# Mutating a minibinder against elongation factor 1-beta

Target, elongation factor 1-beta from Methanothrix sp.: MPDAIDVKSRATFIPARPVASQDHEVKLMGDAAVRMRVMPESTDVDLEKLAEDIKKAVPSFARMHAIEQKPIAFGLKALIVVTIMDDKGGRSPDEIEEAVRNLPGVESVEVEEVGLI

Starting minibinder, 66 residues: SNKYAELAEELKKVVKDKELEERLEEVERLLKENPDEKARRAFFKVAWKVIRKLEKEEKKKKKKNN

The predicted pose of the binder on its target:
Amino acid sequence: MPDAIDVKSRATFIPARPVASQDHEVKLMGDAAVRMRVMPESTDVDLEKLAEDIKKAVPSFARMHAIEQKPIAFGLKALIVVTIMDDKGGRSPDEIEEAVRNLPGVESVEVEEVGLI
Amino acid sequence: SNKYAELAEELKKVVKDKELEERLEEVERLLKENPDEKARRAFFKVAWKVIRKLEKEEKKKKKKNN
Repeated sequence: MPDAIDVKSRATFIPARPVASQDHEVKLMGDAAVRMRVMPESTDVDLEKLAEDIKKAVPSFARMHAIEQKPIAFGLKALIVVTIMDDKGGRSPDEIEEAVRNLPGVESVEVEEVGLI
Repeated sequence: SNKYAELAEELKKVVKDKELEERLEEVERLLKENPDEKARRAFFKVAWKVIRKLEKEEKKKKKKNN
């Protein structure tokens, strides 16, 4: 009775989304990637600690995608932060930016790009 | 500290904005006289503005085929 096992596997795995439409892999979820550059107050700021604080400060409507330390110039470094949010959820990238800007050790935050994915 | 005064001097050499240059001169002087926390904070406020300016200028030059 291979069909009974095959049906269970098929029912458990596939039937929920037989047609992710041809655009599914790119735009199915209506998500937006928000890339921000976070400038610390000084070279004394612990960038690894700040990165952890950023992860905790990201609002619940968004999720952390990536944080990297990036040398900018003259020994100064910034954090490059990418978060993902629902572009149709009625929320704004500004809310993420504000949450990060209010953290200790942050001089400024600059939204570099908002892109649909 | 002398590190930040040196950085201010380096930034003055490359910035093409008179107002920012004058602010860097003032901050450099403050750092040389008394490199306290107040002077360091003043430096970083100006430094990030200068860096953003330089980045915009660099992008324009690349677009024009340098």

The site comprises strand residues and two target loops, Glu41 to Asp44 and Phe74 to Gly75. From binder helix 3, Trp48 rests against target Met39, Pro40, Ile72, Leu76 and Glu107, Phe44 covers target Glu41 to Thr43 and Leu76, and Glu55 forms a salt bridge with target Arg37. From helix 1, Tyr4 hydrogen-bonds to target Thr43, while Leu7 and Leu11 meet target Phe74.

All structures and binding outcomes here are predicted, not measured.

## 1. W48F

W48F is predicted to impair binding severely, and the starting design remains the incumbent. Binder Trp48 hydrogen-bonds to the backbone of target Pro40, whereas the variant cannot be placed reliably. Phenylalanine is smaller and lacks the indole NH, so aromatic character alone appears insufficient.

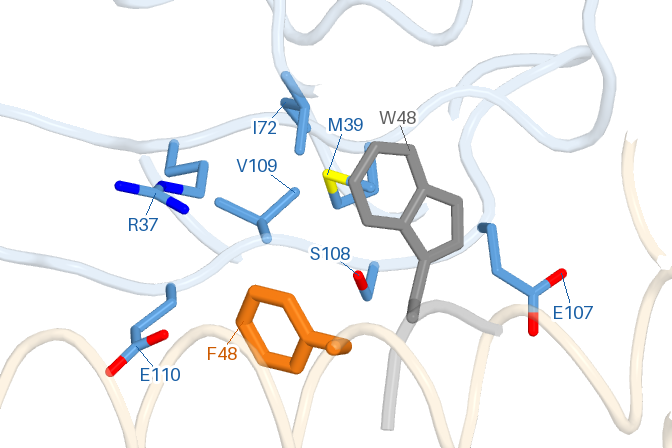
W48F near target Met39, Ile72 and Glu107, with the old side chain gray, the new one orange and target residues blue. Dashes in these pictures mark polar contacts in a single prediction; only those that persist from model to model count as bonds in the text.

## 2. A47M+W48V

With A47M+W48V, predicted binding is greatly impaired, and both are dropped. Binder Ala47 only grazes target Leu76, while Trp48 is extensively engaged. No dependable binding mode emerges; losing the indole is the likelier cause, though methionine may contribute.

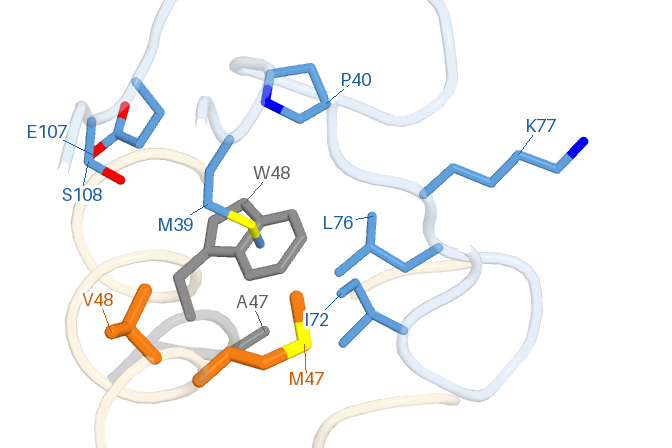
A47M+W48V with target Met39, Pro40, Ile72 and Leu76.

## 3. R40I+K60E

R40I+K60E is predicted to improve binding and becomes the incumbent. Binder position 40 trades a faint contact with target Asp44 for faint ones with Glu41 and Ser42, and position 60 has no persistent contact either way. Binder Trp48 also gains target Lys77. The helix may sit better, but neither mutation can be credited separately.

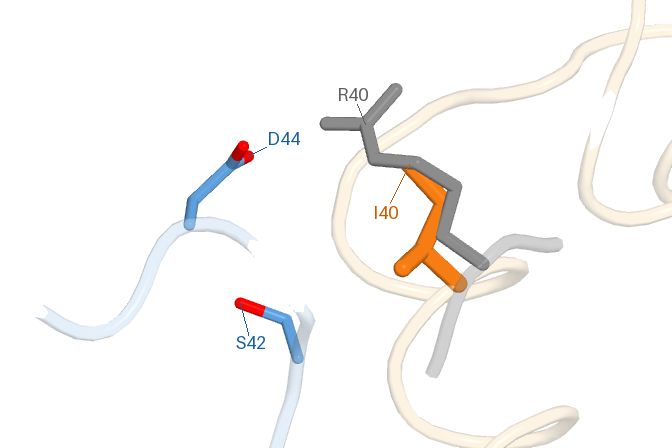
R40I beside target Ser42 and Asp44.

## 4. F44L+R52V

F44L+R52V sharply impairs predicted binding and is discarded. In the incumbent, Phe44 spans the target's Glu41 loop and Leu76, and Arg52 hydrogen-bonds to target Ser108. The variant has no trustworthy placement, which could reflect the missing ring, the missing hydrogen-bond donor or both.

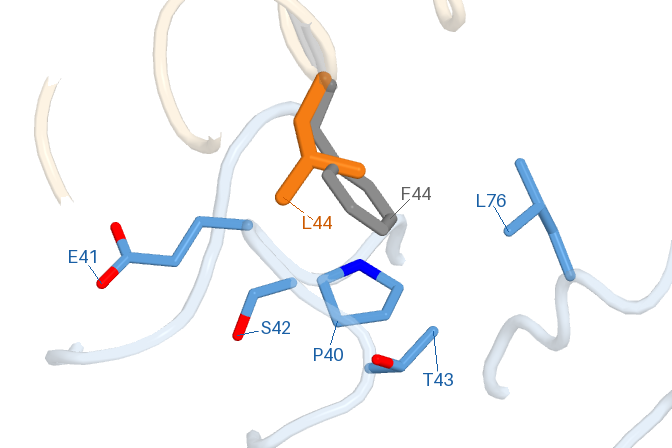
F44L, laid onto the earlier design's pose, with target Pro40 to Thr43 and Leu76.

## 5. A47G

A47G is predicted to impair binding, so the incumbent stands. Removing the methyl group ends a marginal contact with target Leu76, although binder Arg52 gains contact with target Glu110. Glycine generally costs helix stability, but these small contact changes do not establish a cause.

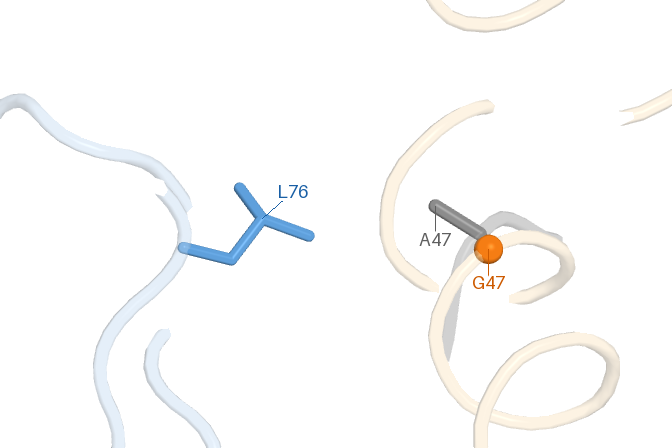
A47G next to target Leu76.

## 6. N2G+L11M

Predicted binding improves with N2G+L11M, and both are carried forward. Binder loop position 2 still has no lasting contact, and Met11 lies against target Phe74 as leucine does. Elsewhere, binder Tyr4, Arg41 and Ile51 gain packing against target Thr43, Glu41 and Ala73, respectively. Flexible methionine may let the helices settle, but its effect is not isolated.

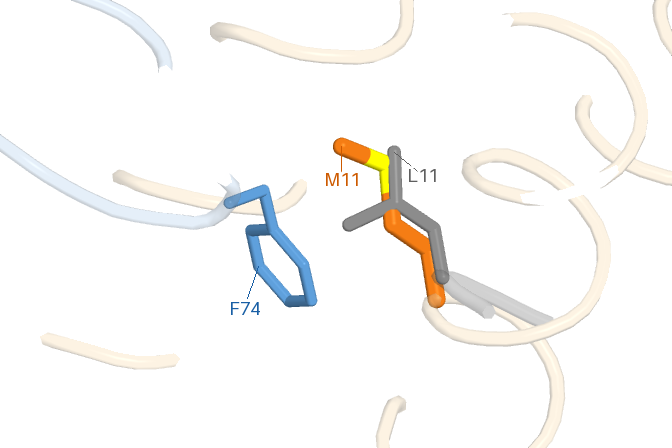
L11M against target Phe74.

## 7. I40A+R41Y

I40A+R41Y impairs modelled binding and is not kept. Binder Ala40 gives up a light touch on target Ser42, while Tyr41 retains arginine's contact with target Glu41. Binder Ile51 gains target Ile72, but Tyr4 and Phe44 lose their packing with target Thr43, and Trp48 loses target Lys77. The pair seems to loosen the interface beyond the mutated positions.

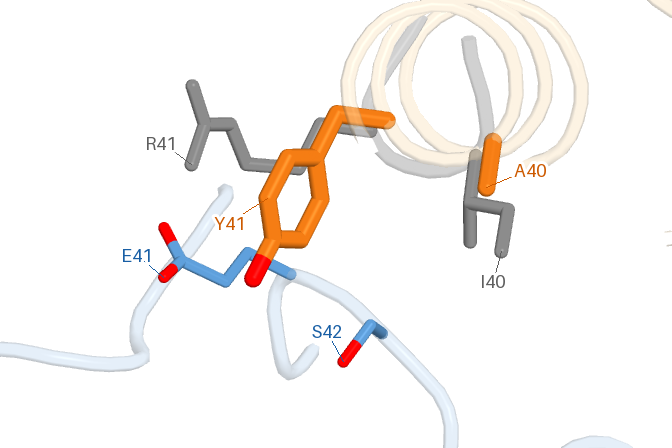
I40A+R41Y beside target Glu41 and Ser42.

## 8. I40E+I51Y

I40E+I51Y is expected to impair binding heavily, leaving the incumbent in place. Binder Ile40 skims target Ser42 and Ile51 sits against target Ala73 and Phe74, but the variant finds no convincing orientation. Tyrosine may crowd the Phe74 loop, or glutamate may be repelled by target Glu41 and Asp44.

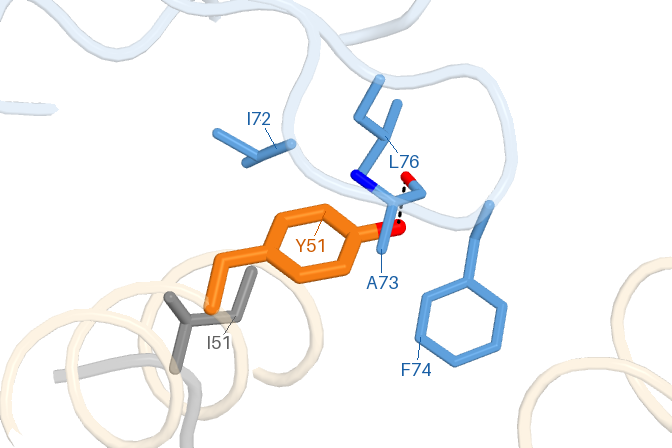
I51Y with target Ile72, Ala73, Phe74 and Leu76.

## 9. L7Y+V15I

L7Y+V15I improves predicted binding and takes over as incumbent. Binder Tyr7 keeps leucine's contact with target Phe74 and extends to Gly75, while position 15 stays out of regular contact. Binder Ile51 gains target Leu76, and Arg52 loses its hydrogen bond to target Ser108. One like-charge pairing disappears (binder Glu55, target Glu110) as another appears (binder Glu37, target Asp44). Broader loop coverage by the ring is a plausible benefit, though V15I may share the credit.

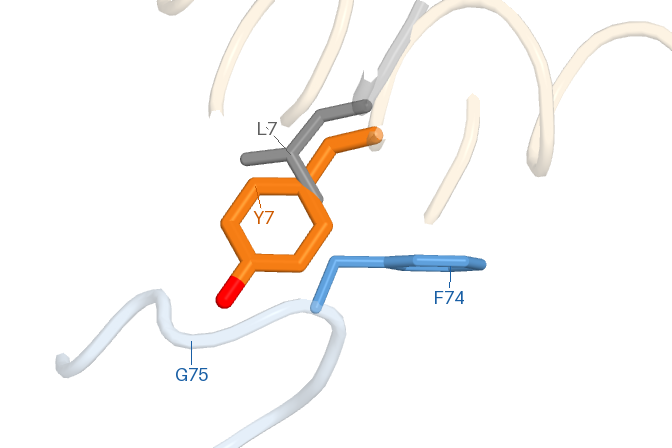
L7Y against target Phe74 and Gly75.

## 10. I40E+F44L

A large impairment of binding is predicted for I40E+F44L, which is set aside. Binder Glu40 loses isoleucine's light contacts with target Glu41 to Thr43. Leu44 keeps target Glu41, Ser42 and Leu76 but misses Thr43, which also loses packing from binder Tyr4. Binder Ile51 shifts from target Ala73 to Ile72. A smaller side chain and an added negative charge may both suit the acidic loop poorly.

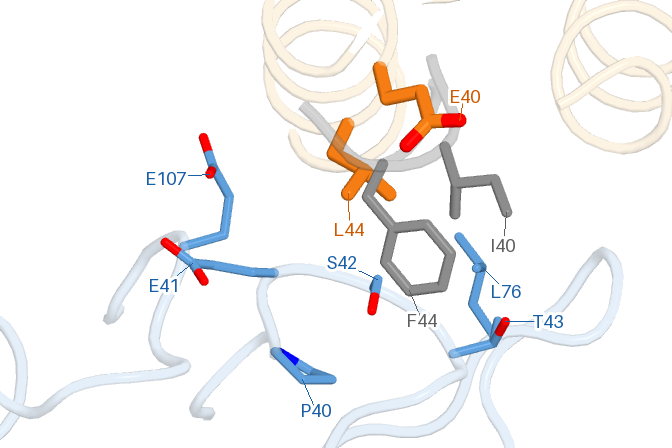
I40E+F44L with target Pro40 to Thr43, Leu76 and Glu107.

## 11. R52I

R52I is predicted to impair binding, so arginine stays. Binder Arg52 brushes target Arg37, Met39, Ser108 and Glu110, and isoleucine keeps all but Ser108. A long, positive side chain probably suits this largely polar edge better, particularly near Glu110.

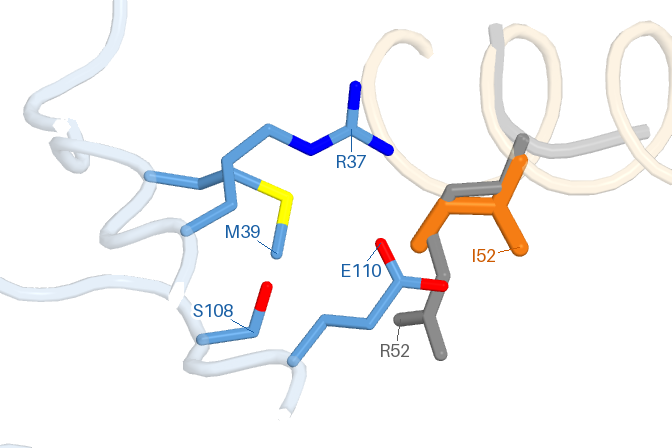
R52I among target Arg37, Met39, Ser108 and Glu110.

## 12. Y7N+E25D

Y7N+E25D impairs computed binding and is dropped. Where binder Tyr7 covers target Phe74 and Gly75, the small, polar Asn7 scarcely reaches Phe74. Position 25, on binder helix 2, has no stable target contact in either form, making lost ring packing the likelier explanation.

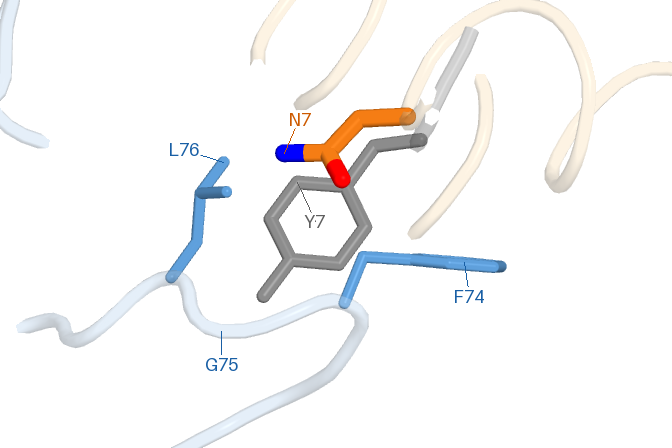
Y7N near target Phe74, Gly75 and Leu76.

## 13. A47G

On the current incumbent, A47G is predicted to improve binding and is adopted. Glycine, like alanine, only grazes target Leu76, but binder Phe43, Phe44 and Trp48 gain target Leu76, Pro40 and Ala78, respectively. Removing the methyl may let these rings approach more closely. The same mutation is unfavorable in variant 5, before N2G+L11M and L7Y+V15I, so any such benefit appears to depend on the background.

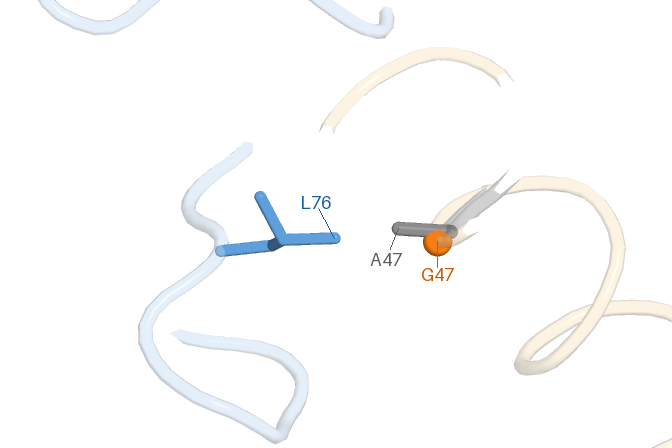
A47G next to target Leu76.

## 14. I51M+L54Y

I51M+L54Y strongly impairs predicted binding, and neither is retained. Binder Met51 holds target Ile72, Ala73 and Phe74 but loses Leu76, while Tyr54 gives up leucine's contact with target Phe74. Binder Phe43 and Phe44 also lose target Leu76 and Pro40, respectively. This patch seems to select for shape as well as hydrophobicity.

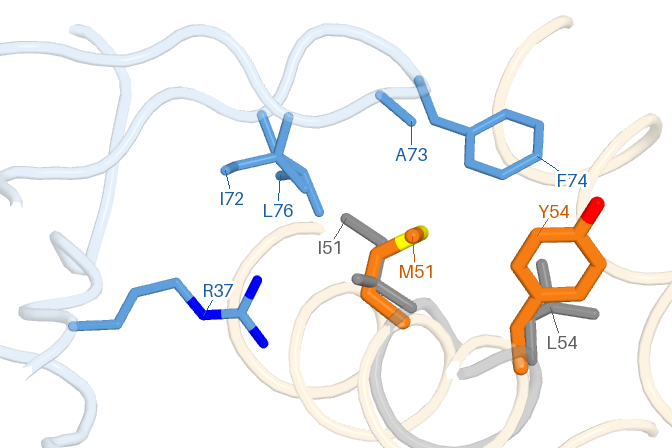
I51M+L54Y with target Ile72, Ala73, Phe74 and Leu76.

## 15. K45Y+W48I

For K45Y+W48I, the prediction is severely impaired binding, and the incumbent is unchanged. Binder Lys45 lies along target Glu107, beside the broad footprint of Trp48. The variant cannot be positioned with any certainty. Isoleucine offers neither the flat ring nor the hydrogen bond to target Pro40, a likely cause, although losing lysine's charge may also matter.

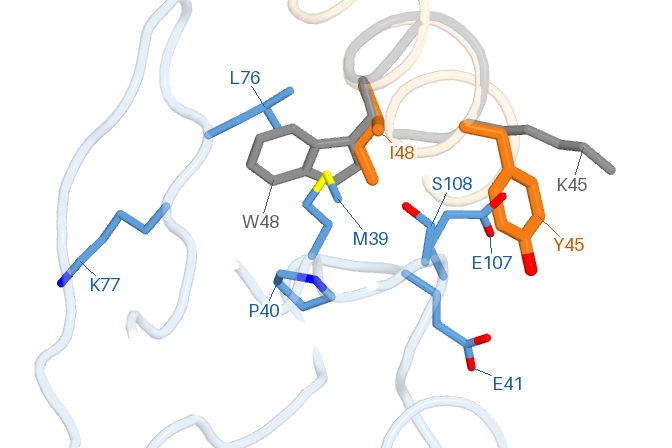
K45Y+W48I, laid onto the earlier design's pose, with target Met39, Pro40, Leu76 and Glu107.

## 16. E37D

E37D is predicted to impair binding greatly and is rejected. Binder Glu37 lies near the similarly charged target Asp44, and with aspartate no reliable complex is obtained. The charge is unchanged, so the contacts do not explain so large an effect; aspartate's lower helix propensity is one possibility.

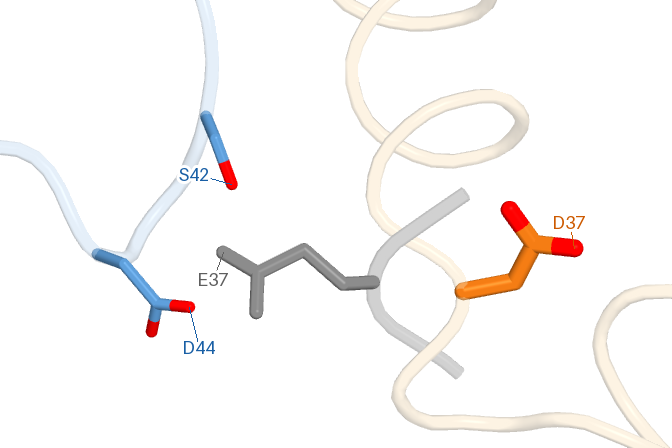
E37D, laid onto the earlier design's pose, near target Ser42 and Asp44.

## The final design and what the target wants

Variant 13 is the best overall. It carries N2G+L7Y+L11M+V15I+R40I+A47G+K60E and is predicted to bind far better than the start, with a confidently modelled interface.

Final sequence: SGKYAEYAEEMKKVIKDKELEERLEEVERLLKENPDEKAIRAFFKVGWKVIRKLEKEEKEKKKKNN

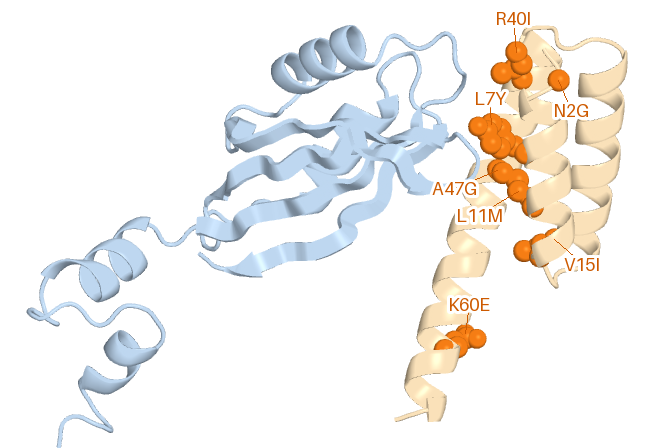
The final complex, with the target pale blue, the binder pale orange and side chains that differ from the start as orange spheres.

The predictions favor an aromatic core on binder helix 3. Trp48 covers the target surface around Met39, Ile72 and Leu76 and hydrogen-bonds to the Pro40 backbone, while Phe44 spans target Pro40 to Thr43. Around target Phe74, they favor a ring at binder position 7 alongside nonpolar Met11, Ile51 and Leu54. At the polar edge, binder Arg52 is preferred to isoleucine, and Glu55, never mutated, pairs with target Arg37. Binder Gly47 helps only in the later background.

The predictions argue against replacing binder Trp48 or shortening Glu37. They also disfavor variants with leucine at binder position 44, glutamate at 40, asparagine at 7, or reshaped side chains at 51 and 54, although that evidence comes entirely from paired mutations.